# Nanobody substitutions against a Streptomyces DUF1320 protein

The target is a DUF1320 domain-containing protein from Streptomyces.

Target sequence: MEEALTAYAYAYRVKHLEEQADAWHQTKRLTEYVTAVRDHATSLPPGQERTEIEAWLAFADARLQHLTESAPAPKLPSPPKPSGDDLKPFLGHWSPYGPRSY

Starting nanobody, numbered sequentially along the chain: EVQLLESGGGEVQPGGSLRLSCAASGFTISDYFMSWYRQAPGKQREWVSTISYHGVTVYAESVKGRFTISRDNAKNTLYLQMSSLRAEDTAVYYCAKSHLTGYNFVRGNPSWGQGTLVTVKP

A model of the two together, with the target as the first chain:
């Protein structure tokens, strides 16, 4: 039981870490894209093409601001209280009776 | 030192108008995308409008046709003209210097002003 709870907490924290790293990487990729688009638009003369790209940049900037504000602070998460179903994957080595063993 | 000072908020009846101002110092506003955001009590901060380096304006759907973003580069000041105000426009309004690069890993990095309260009375 206690080993299953420890394994559950570890797996929860690993998944959380990986999800946060992926979200950070996606925001970084979008930032790099938006920066490249801005640099291209800076070289353009006044006209419809520059106007359309700057409207696109305004949309992207608002989206990036939202993603930045939604990012959680990096900290060790506390997993939610597990159910029996949440513990099942971590009981396979200890009980022939399955999920009735927490 | 970058500073953004919002003003012009107040109480207004539905259908009324207000003009918000944001005096900027420590940078030139025409070098940046400049934005207005707002935050109602208990809600997330929401994007309102942006003006680009070259004066291209974009608006949230909820404010199109009622709000106009503008700037005066000589005064280094951003404006938001609000008209046809509704109860749902009640919020603290923030001026923001947009930061298309220099993303802060933990916190977003537009510089923010202190905000100015707009209250639309029922």
């Amino acid at each position: 039981m206690e080993e299953a709870l420890t394994a559950y907490a570890y797996a929860y924290r690993v998944k959380h870490l990986e999800e946060q790293a992926d979200a950070w990487h996606q925001t970084k990729r979008l930032t790099e894209y938006v920066t490249a688009v801005r640099d291209h638009a800076t070289s353009l003369p006044p006209g419809q093409e520059r106007t359309e790209i700057e409207a696109w940049l305004a949309f992207a900037d608002a989206r990036l601001q939202h993603l930045t504000e939604s990012a959680p602070a990096p900290k060790l998460p506390s997993p939610p209280k597990p159910s029996g179903d949440d513990l099942k994957p971590f009981l396979g080595h200890w009980s022939p009776y399955g999920p009735r063993s927490y | 030192e970058v500073q953004l000072l919002e003003s012009g908020g107040g109480e207004v009846q539905p259908g009324g108008s207000l003009r918000l101002s944001c005096a900027a110092s420590g940078f030139t506003i025409s070098d940046y995308f400049m934005s207005w955001y707002r935050q109602a009590p208990g809600k997330q901060r929401e994007w309102v409008s942006t003006i680009s380096y070259h004066g291209v304006t974009v608006y949230a759907e909820s404010v199109k046709g009622r709000f106009t973003i503008s700037r005066d580069n000589a005064k280094n000041t951003l404006y938001l003209q609000m008209s046809s105000l509704r109860a749902e426009d009640t919020a603290v309004y923030y001026c923001a210097k947009s930061h298309l690069t220099g993303y802060n890993f933990v916190r977003g990095n537009p510089s923010w002003g202190q905000g100015t309260l707009v209250t639309v009375k029922p």

All structures and binding effects described here are computed, and none is measured.

## Round 1: T101->S and P110->M

Two substitutions in the binder's CDR3, T101->S and P110->M, make predicted binding stronger. T101 only grazes target T31, T35 and R38, whereas S101 rests against T35 and hydrogen-bonds to R38. Losing a methyl group may free the hydroxyl to turn toward the arginine. M110 keeps proline's contact with target Q65, and binder Q44 gains a hydrogen bond to target S70.

Neither substitution can be credited alone. Both enter the template, the best design so far, on which each new variant is built.

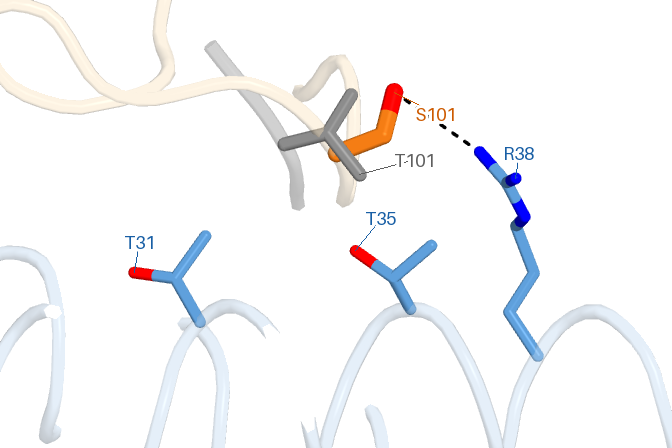
T101->S beside target T31, T35 and R38, with the old side chain in gray, the new one in orange and target residues in blue. These views use one predicted model apiece and draw its polar contacts as dashes; the description keeps to bonds found in a majority of the models.

## Round 2: T50->I

With T50->I in CDR2, computed binding drops sharply. T50 sits against target A58, and the variant has no reliably predicted bound position. Isoleucine adds bulk and removes a hydroxyl, so crowding or lost polarity could be responsible. The template keeps T50.

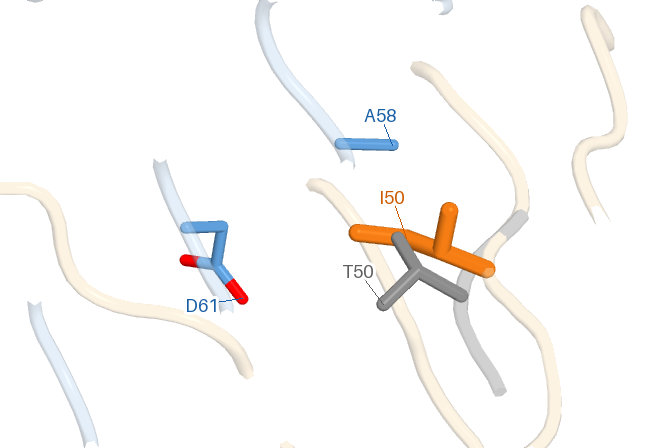
T50->I near target A58 and D61.

## Round 3: F33->E and S52->R

Pairing F33->E in CDR1 with S52->R in CDR2 is computed to be highly unfavorable. In the template, F33 covers target E54, L57 and A58, while S52 hydrogen-bonds to E54. The variant cannot be placed with confidence. Arginine might seem a good partner for glutamate, but the pair probably forces charge and length into a closely fitted patch. Neither is kept.

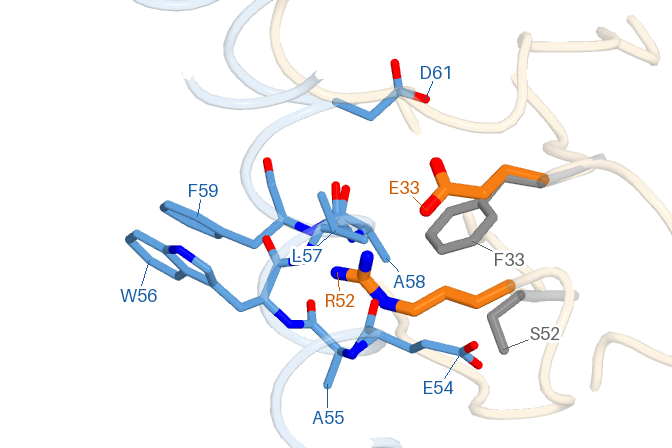
F33->E and S52->R overlaid on the template's pose, near target E54, L57 and A58.

## Round 4: F33->N and Y53->W

Predicted binding is much weaker with F33->N in CDR1 and Y53->W in CDR2. The first removes the ring lying over target L57 and A58, and the second enlarges the ring beside target R38. No dependable complex emerges, and this round cannot divide the blame. The template stands.

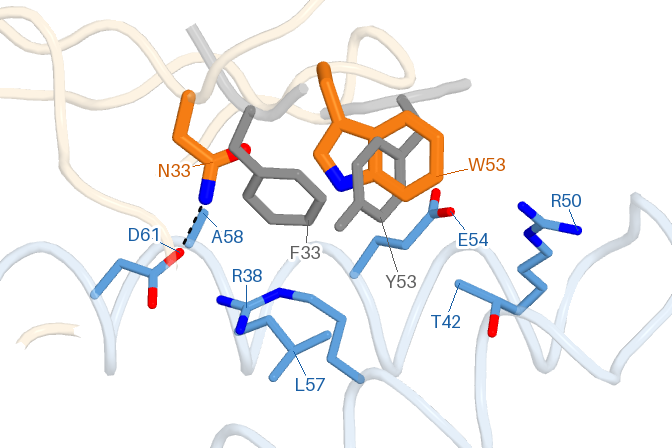
F33->N and Y53->W with target residues including R38, E54, L57 and A58.

## Round 5: F33->N

On its own, F33->N makes the modelled interaction far weaker, so the previous loss need not involve W53. The bound arrangement is again uncertain, but a small polar amide is a poor match for the nonpolar surface of target L57 and A58. F33 stays.

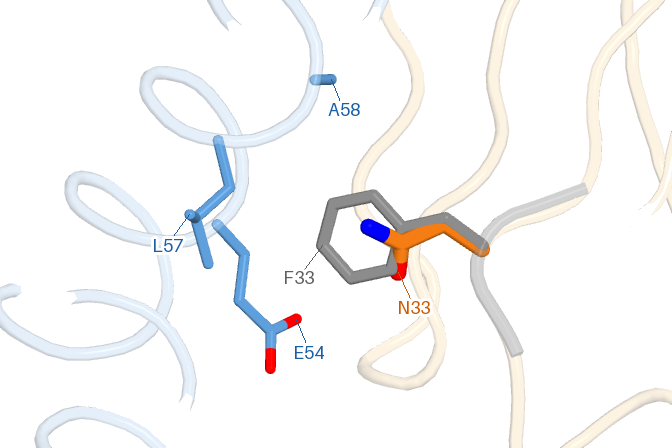
F33->N overlaid on the template's pose, with target E54, L57 and A58.

## Round 6: H54->D and V58->I

The CDR2 substitutions H54->D and V58->I send computed binding down steeply. H54 lies against target R50 and E54 and hydrogen-bonds to the latter, while V58 meets target A55 and A58. Aspartate could repel E54, and isoleucine could crowd the alanines, though there is no trustworthy pose to confirm either idea. Both are set aside.

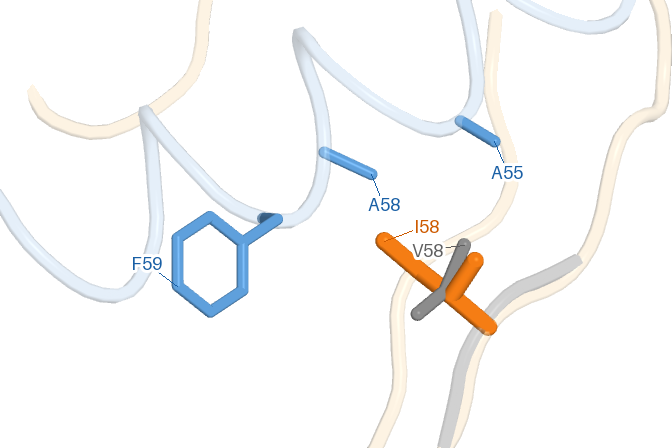
V58->I overlaid on the template's pose, beside target A55, A58 and F59.

## Round 7: V56->L

V56->L, also in CDR2, leaves predicted binding much weaker. Valine nestles against target T51, E54 and A55, and the leucine variant finds no convincing placement. Both side chains are hydrophobic, but leucine reaches farther and branches later, which may not suit such a close approach to the helix. The template retains V56.

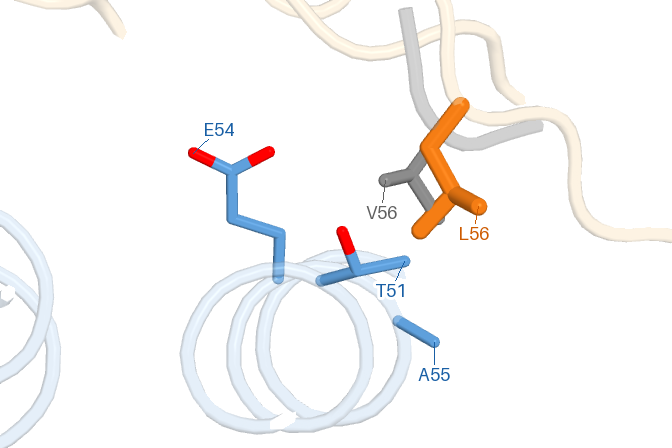
V56->L beside target T51, E54 and A55.

## Round 8: F33->I

In CDR1, F33->I is computed to be strongly unfavorable. Its contacts cannot be assigned reliably. Isoleucine preserves the nonpolar character that asparagine and glutamate give up, so hydrophobicity alone seems insufficient here. The patch formed by target E54, L57 and A58 probably needs the broad, flat ring of F33, which stays.

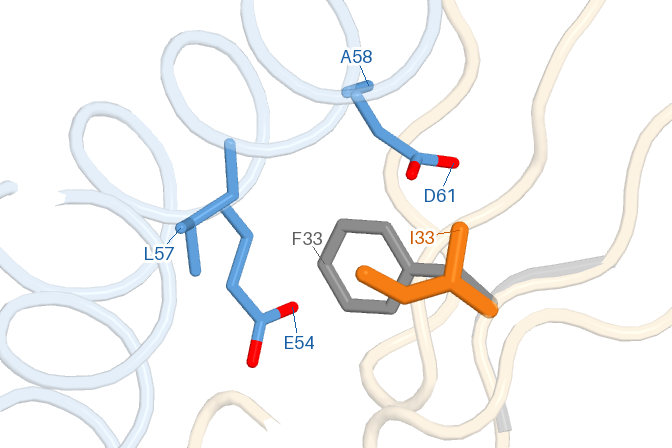
F33->I overlaid on the template's pose, with target E54, L57, A58 and D61.

## Round 9: N104->Q

Computed binding is about the same after N104->Q in CDR3. Asparagine brushes target T68 and glutamine brushes target W24, suggesting that neither amide contributes much. Binder S101 loses its contact with target T35 and its hydrogen bond to R38, and the contacts do not explain why this costs so little. The template is unchanged.

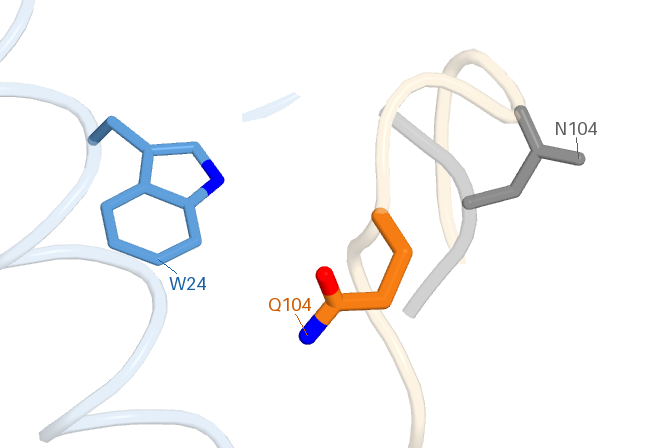
N104->Q near target W24.

## Round 10: F105->Y and V106->I

The modelled interaction gets stronger with F105->Y and V106->I in CDR3. F105 touches target W24 and P74, while Y105 lies along a helix, against W24, T27, K28 and T31. Its hydroxyl may make the ring a better match for that partly polar surface. V106 has no consistent contact, and I106 just reaches target T68 and P74. Their effects are not separated, and both join the template.

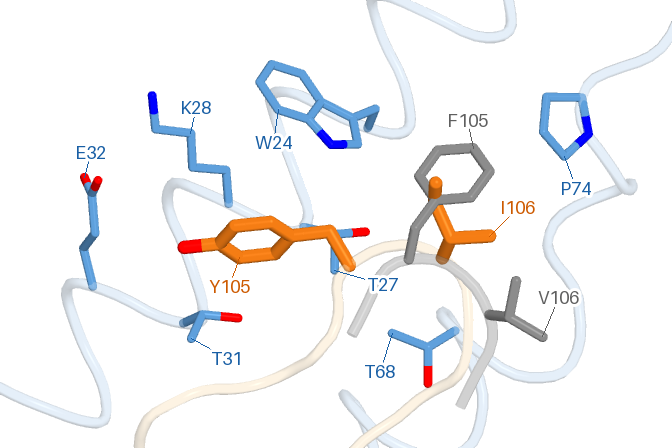
F105->Y and V106->I with target residues including W24, T27, K28, T31, T68 and P74.

## Round 11: Y53->T

Y53->T in CDR2 brings a large fall in computed binding. Tyrosine leans on target R38, whereas threonine only skims target E54. An aromatic ring offers a broad surface to a long side chain such as arginine, and threonine is probably too short to replace it. Y53 remains.

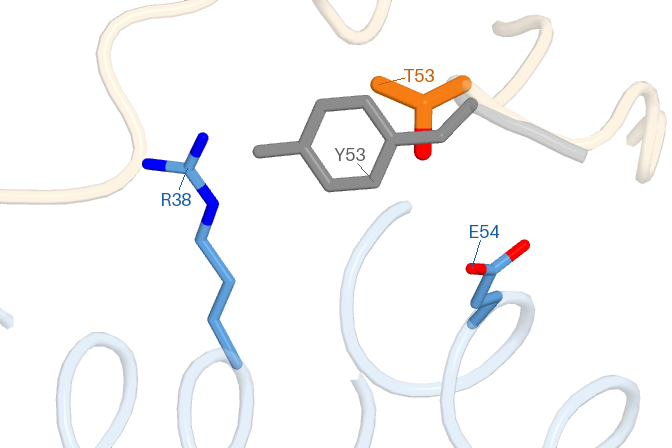
Y53->T with target R38 and E54.

## Round 12: S52->T and S98->F

Predicted binding is weaker when S52->T in CDR2 accompanies S98->F in CDR3. T52 preserves serine's packing and hydrogen bond with target E54. F98 presses against target R38 and D61 but gives up the hydrogen bond from S98 to D61.

Nearby, binder L100 leaves R38 and D61 for target T35, and S101 loses its hydrogen bond to R38, although binder H54 gains one to target R50. This pattern suggests that the ring disrupts a polar site, but T52 may also contribute. Neither is carried forward.

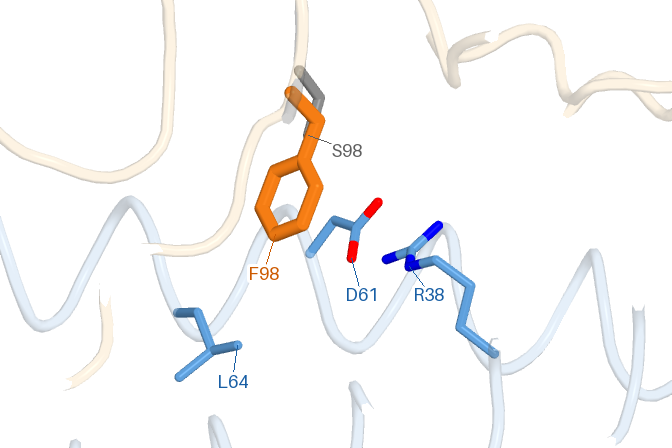
S98->F beside target R38, D61 and L64.

## Round 13: V58->L and S98->F

Combining V58->L in CDR2 with S98->F in CDR3 makes the modelled interaction much weaker. No clear binding geometry is predicted. Phenylalanine cannot supply serine's hydrogen bond to target D61, and leucine may be too long for the space over target A55 and A58. The loss exceeds the previous round's, which casts suspicion on L58 without isolating it. The template stays as it is.

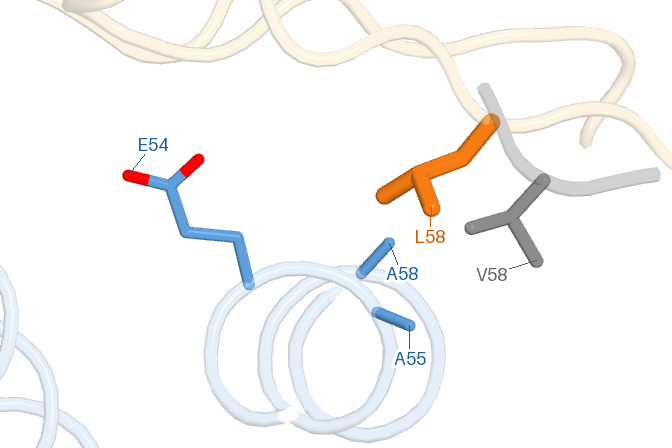
V58->L near target E54, A55 and A58.

## Round 14: S35->N and Y105->W

S35->N in CDR1 and Y105->W in CDR3 are together computed to be roughly neutral. Binder position 35 has only a glancing contact with target D61 either way. W105 keeps target W24 but loses tyrosine's packing with T27, K28 and T31. The larger ring may compensate, though the contacts do not settle this. The template keeps S35 and Y105.

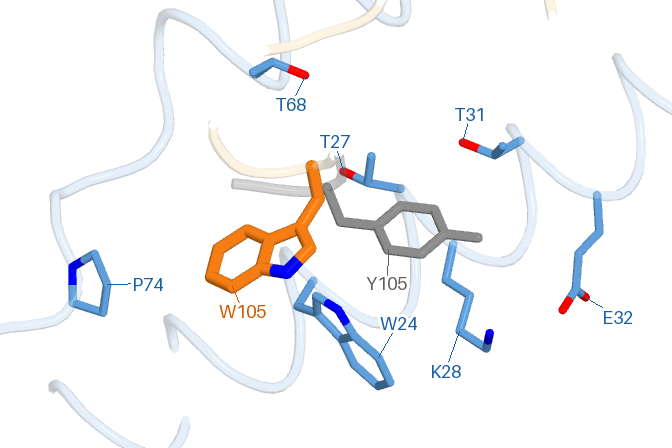
Y105->W with target residues including W24, T27, K28 and T31.

## Round 15: R107->S and G108->P

Computed binding goes far down with R107->S and G108->P in CDR3. Both original residues lightly touch target T68, and G108 also grazes Q65. Such faint contacts do not explain the loss, and the variant's placement is unresolved. Proline may forbid a loop shape that glycine allows, or the arginine may matter more than it appears to. Both substitutions are dropped.

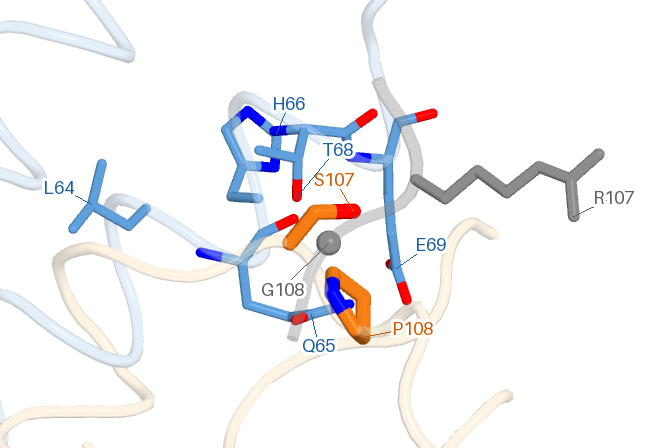
R107->S and G108->P overlaid on the template's pose, near target L64, Q65 and T68.

## Round 16: G102->K

With G102->K in CDR3, computed binding goes up. Glycine has no lasting target contact, while K102 makes a backbone hydrogen bond to target R38, and the binder's pose shifts. S101 exchanges its earlier hydrogen bond to R38 for a backbone one. Binder Y53 moves from target R38 to E54, L100 gains target L57, and Y103 loses its packing against target T31.

Since the new bond involves the backbone, lysine may help by reshaping a flexible loop more than by adding charge. K102 enters the template.

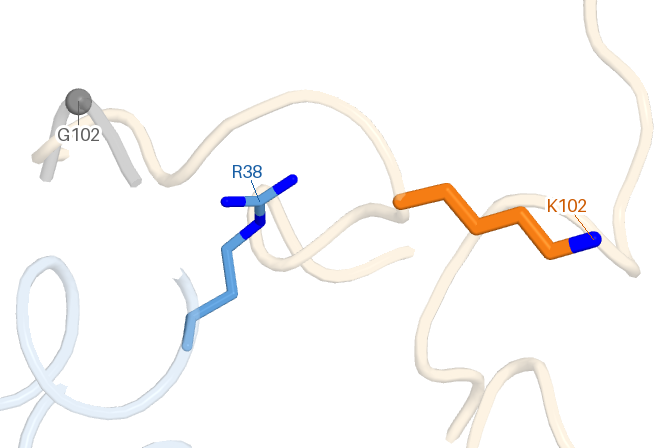
G102->K beside target R38, with the earlier binder overlaid on the new pose.

## Round 17: T50->V and M110->S

T50->V in CDR2 and M110->S in CDR3 weaken predicted binding. Valine, close to threonine in size, still meets target A58. S110 keeps the backbone hydrogen bond to target Q65 and adds another through its side chain, but loses methionine's packing against D61 and Q65.

Binder Y37 and N109 also lose their contacts with Q65, and Y53 loses target E54, while W112 gains target E69. The lost contacts plausibly outweigh the new ones, although removing the T50 hydroxyl could matter too. Neither substitution is adopted.

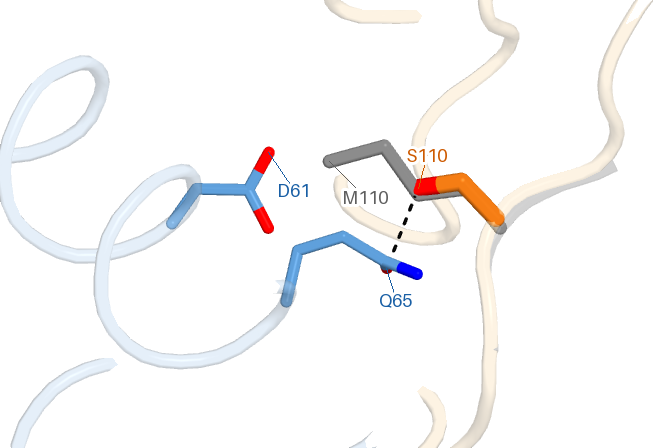
M110->S with target D61 and Q65.

## The design with T101->S, G102->K, F105->Y, V106->I and P110->M

The template from round 16 ranks highest in the series. Its predicted binding is far stronger than the starting nanobody's, and its interface is modelled with moderate confidence.

Final sequence: EVQLLESGGGEVQPGGSLRLSCAASGFTISDYFMSWYRQAPGKQREWVSTISYHGVTVYAESVKGRFTISRDNAKNTLYLQMSSLRAEDTAVYYCAKSHLSKYNYIRGNMSWGQGTLVTVKP

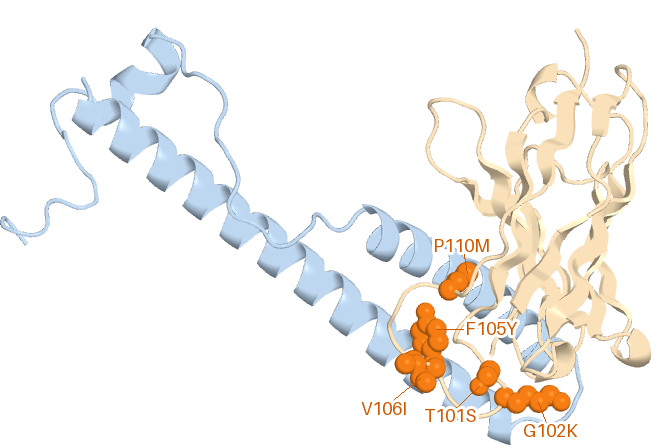
The final complex, with the target in pale blue, the binder in pale orange and side chains that differ from the start as orange spheres.

## What the predictions favor

Against target T51 through A58, the predictions favor a close fit from CDR1 and CDR2: aromatic rings at binder F33 and Y53, and compact side chains at T50 and V56. Single substitutions support each of these. Keeping V58, and the hydrogen bonds from S52 and H54 to target E54, also looks favorable, though that evidence comes from pairs.

All the retained substitutions lie in CDR3. Here the models favor a small hydrogen-bonding residue at 98 facing target D61, nonpolar packing from L100, and a loop shape that lets residues 101 to 103 make backbone hydrogen bonds to target R38. Position 105 is tested only with aromatic rings. In the final pose, Y105 rests on target T31, V34 and L64, while R107 covers W24, T27 and K28. The long, nonpolar M110 joins binder Y37, N109 and W112 around target Q65. Two untested framework residues add support, with W47 on target A62 and R45 forming a salt bridge to target E69.

The predictions argue against removing the rings at binder positions 33 and 53 or enlarging 50 and 56, even with a seemingly conservative substitution. More tentatively, they disfavor extra bulk at 58 or 98, arginine at 52, an acid at 54, and the pairs R107->S with G108->P and T50->V with M110->S.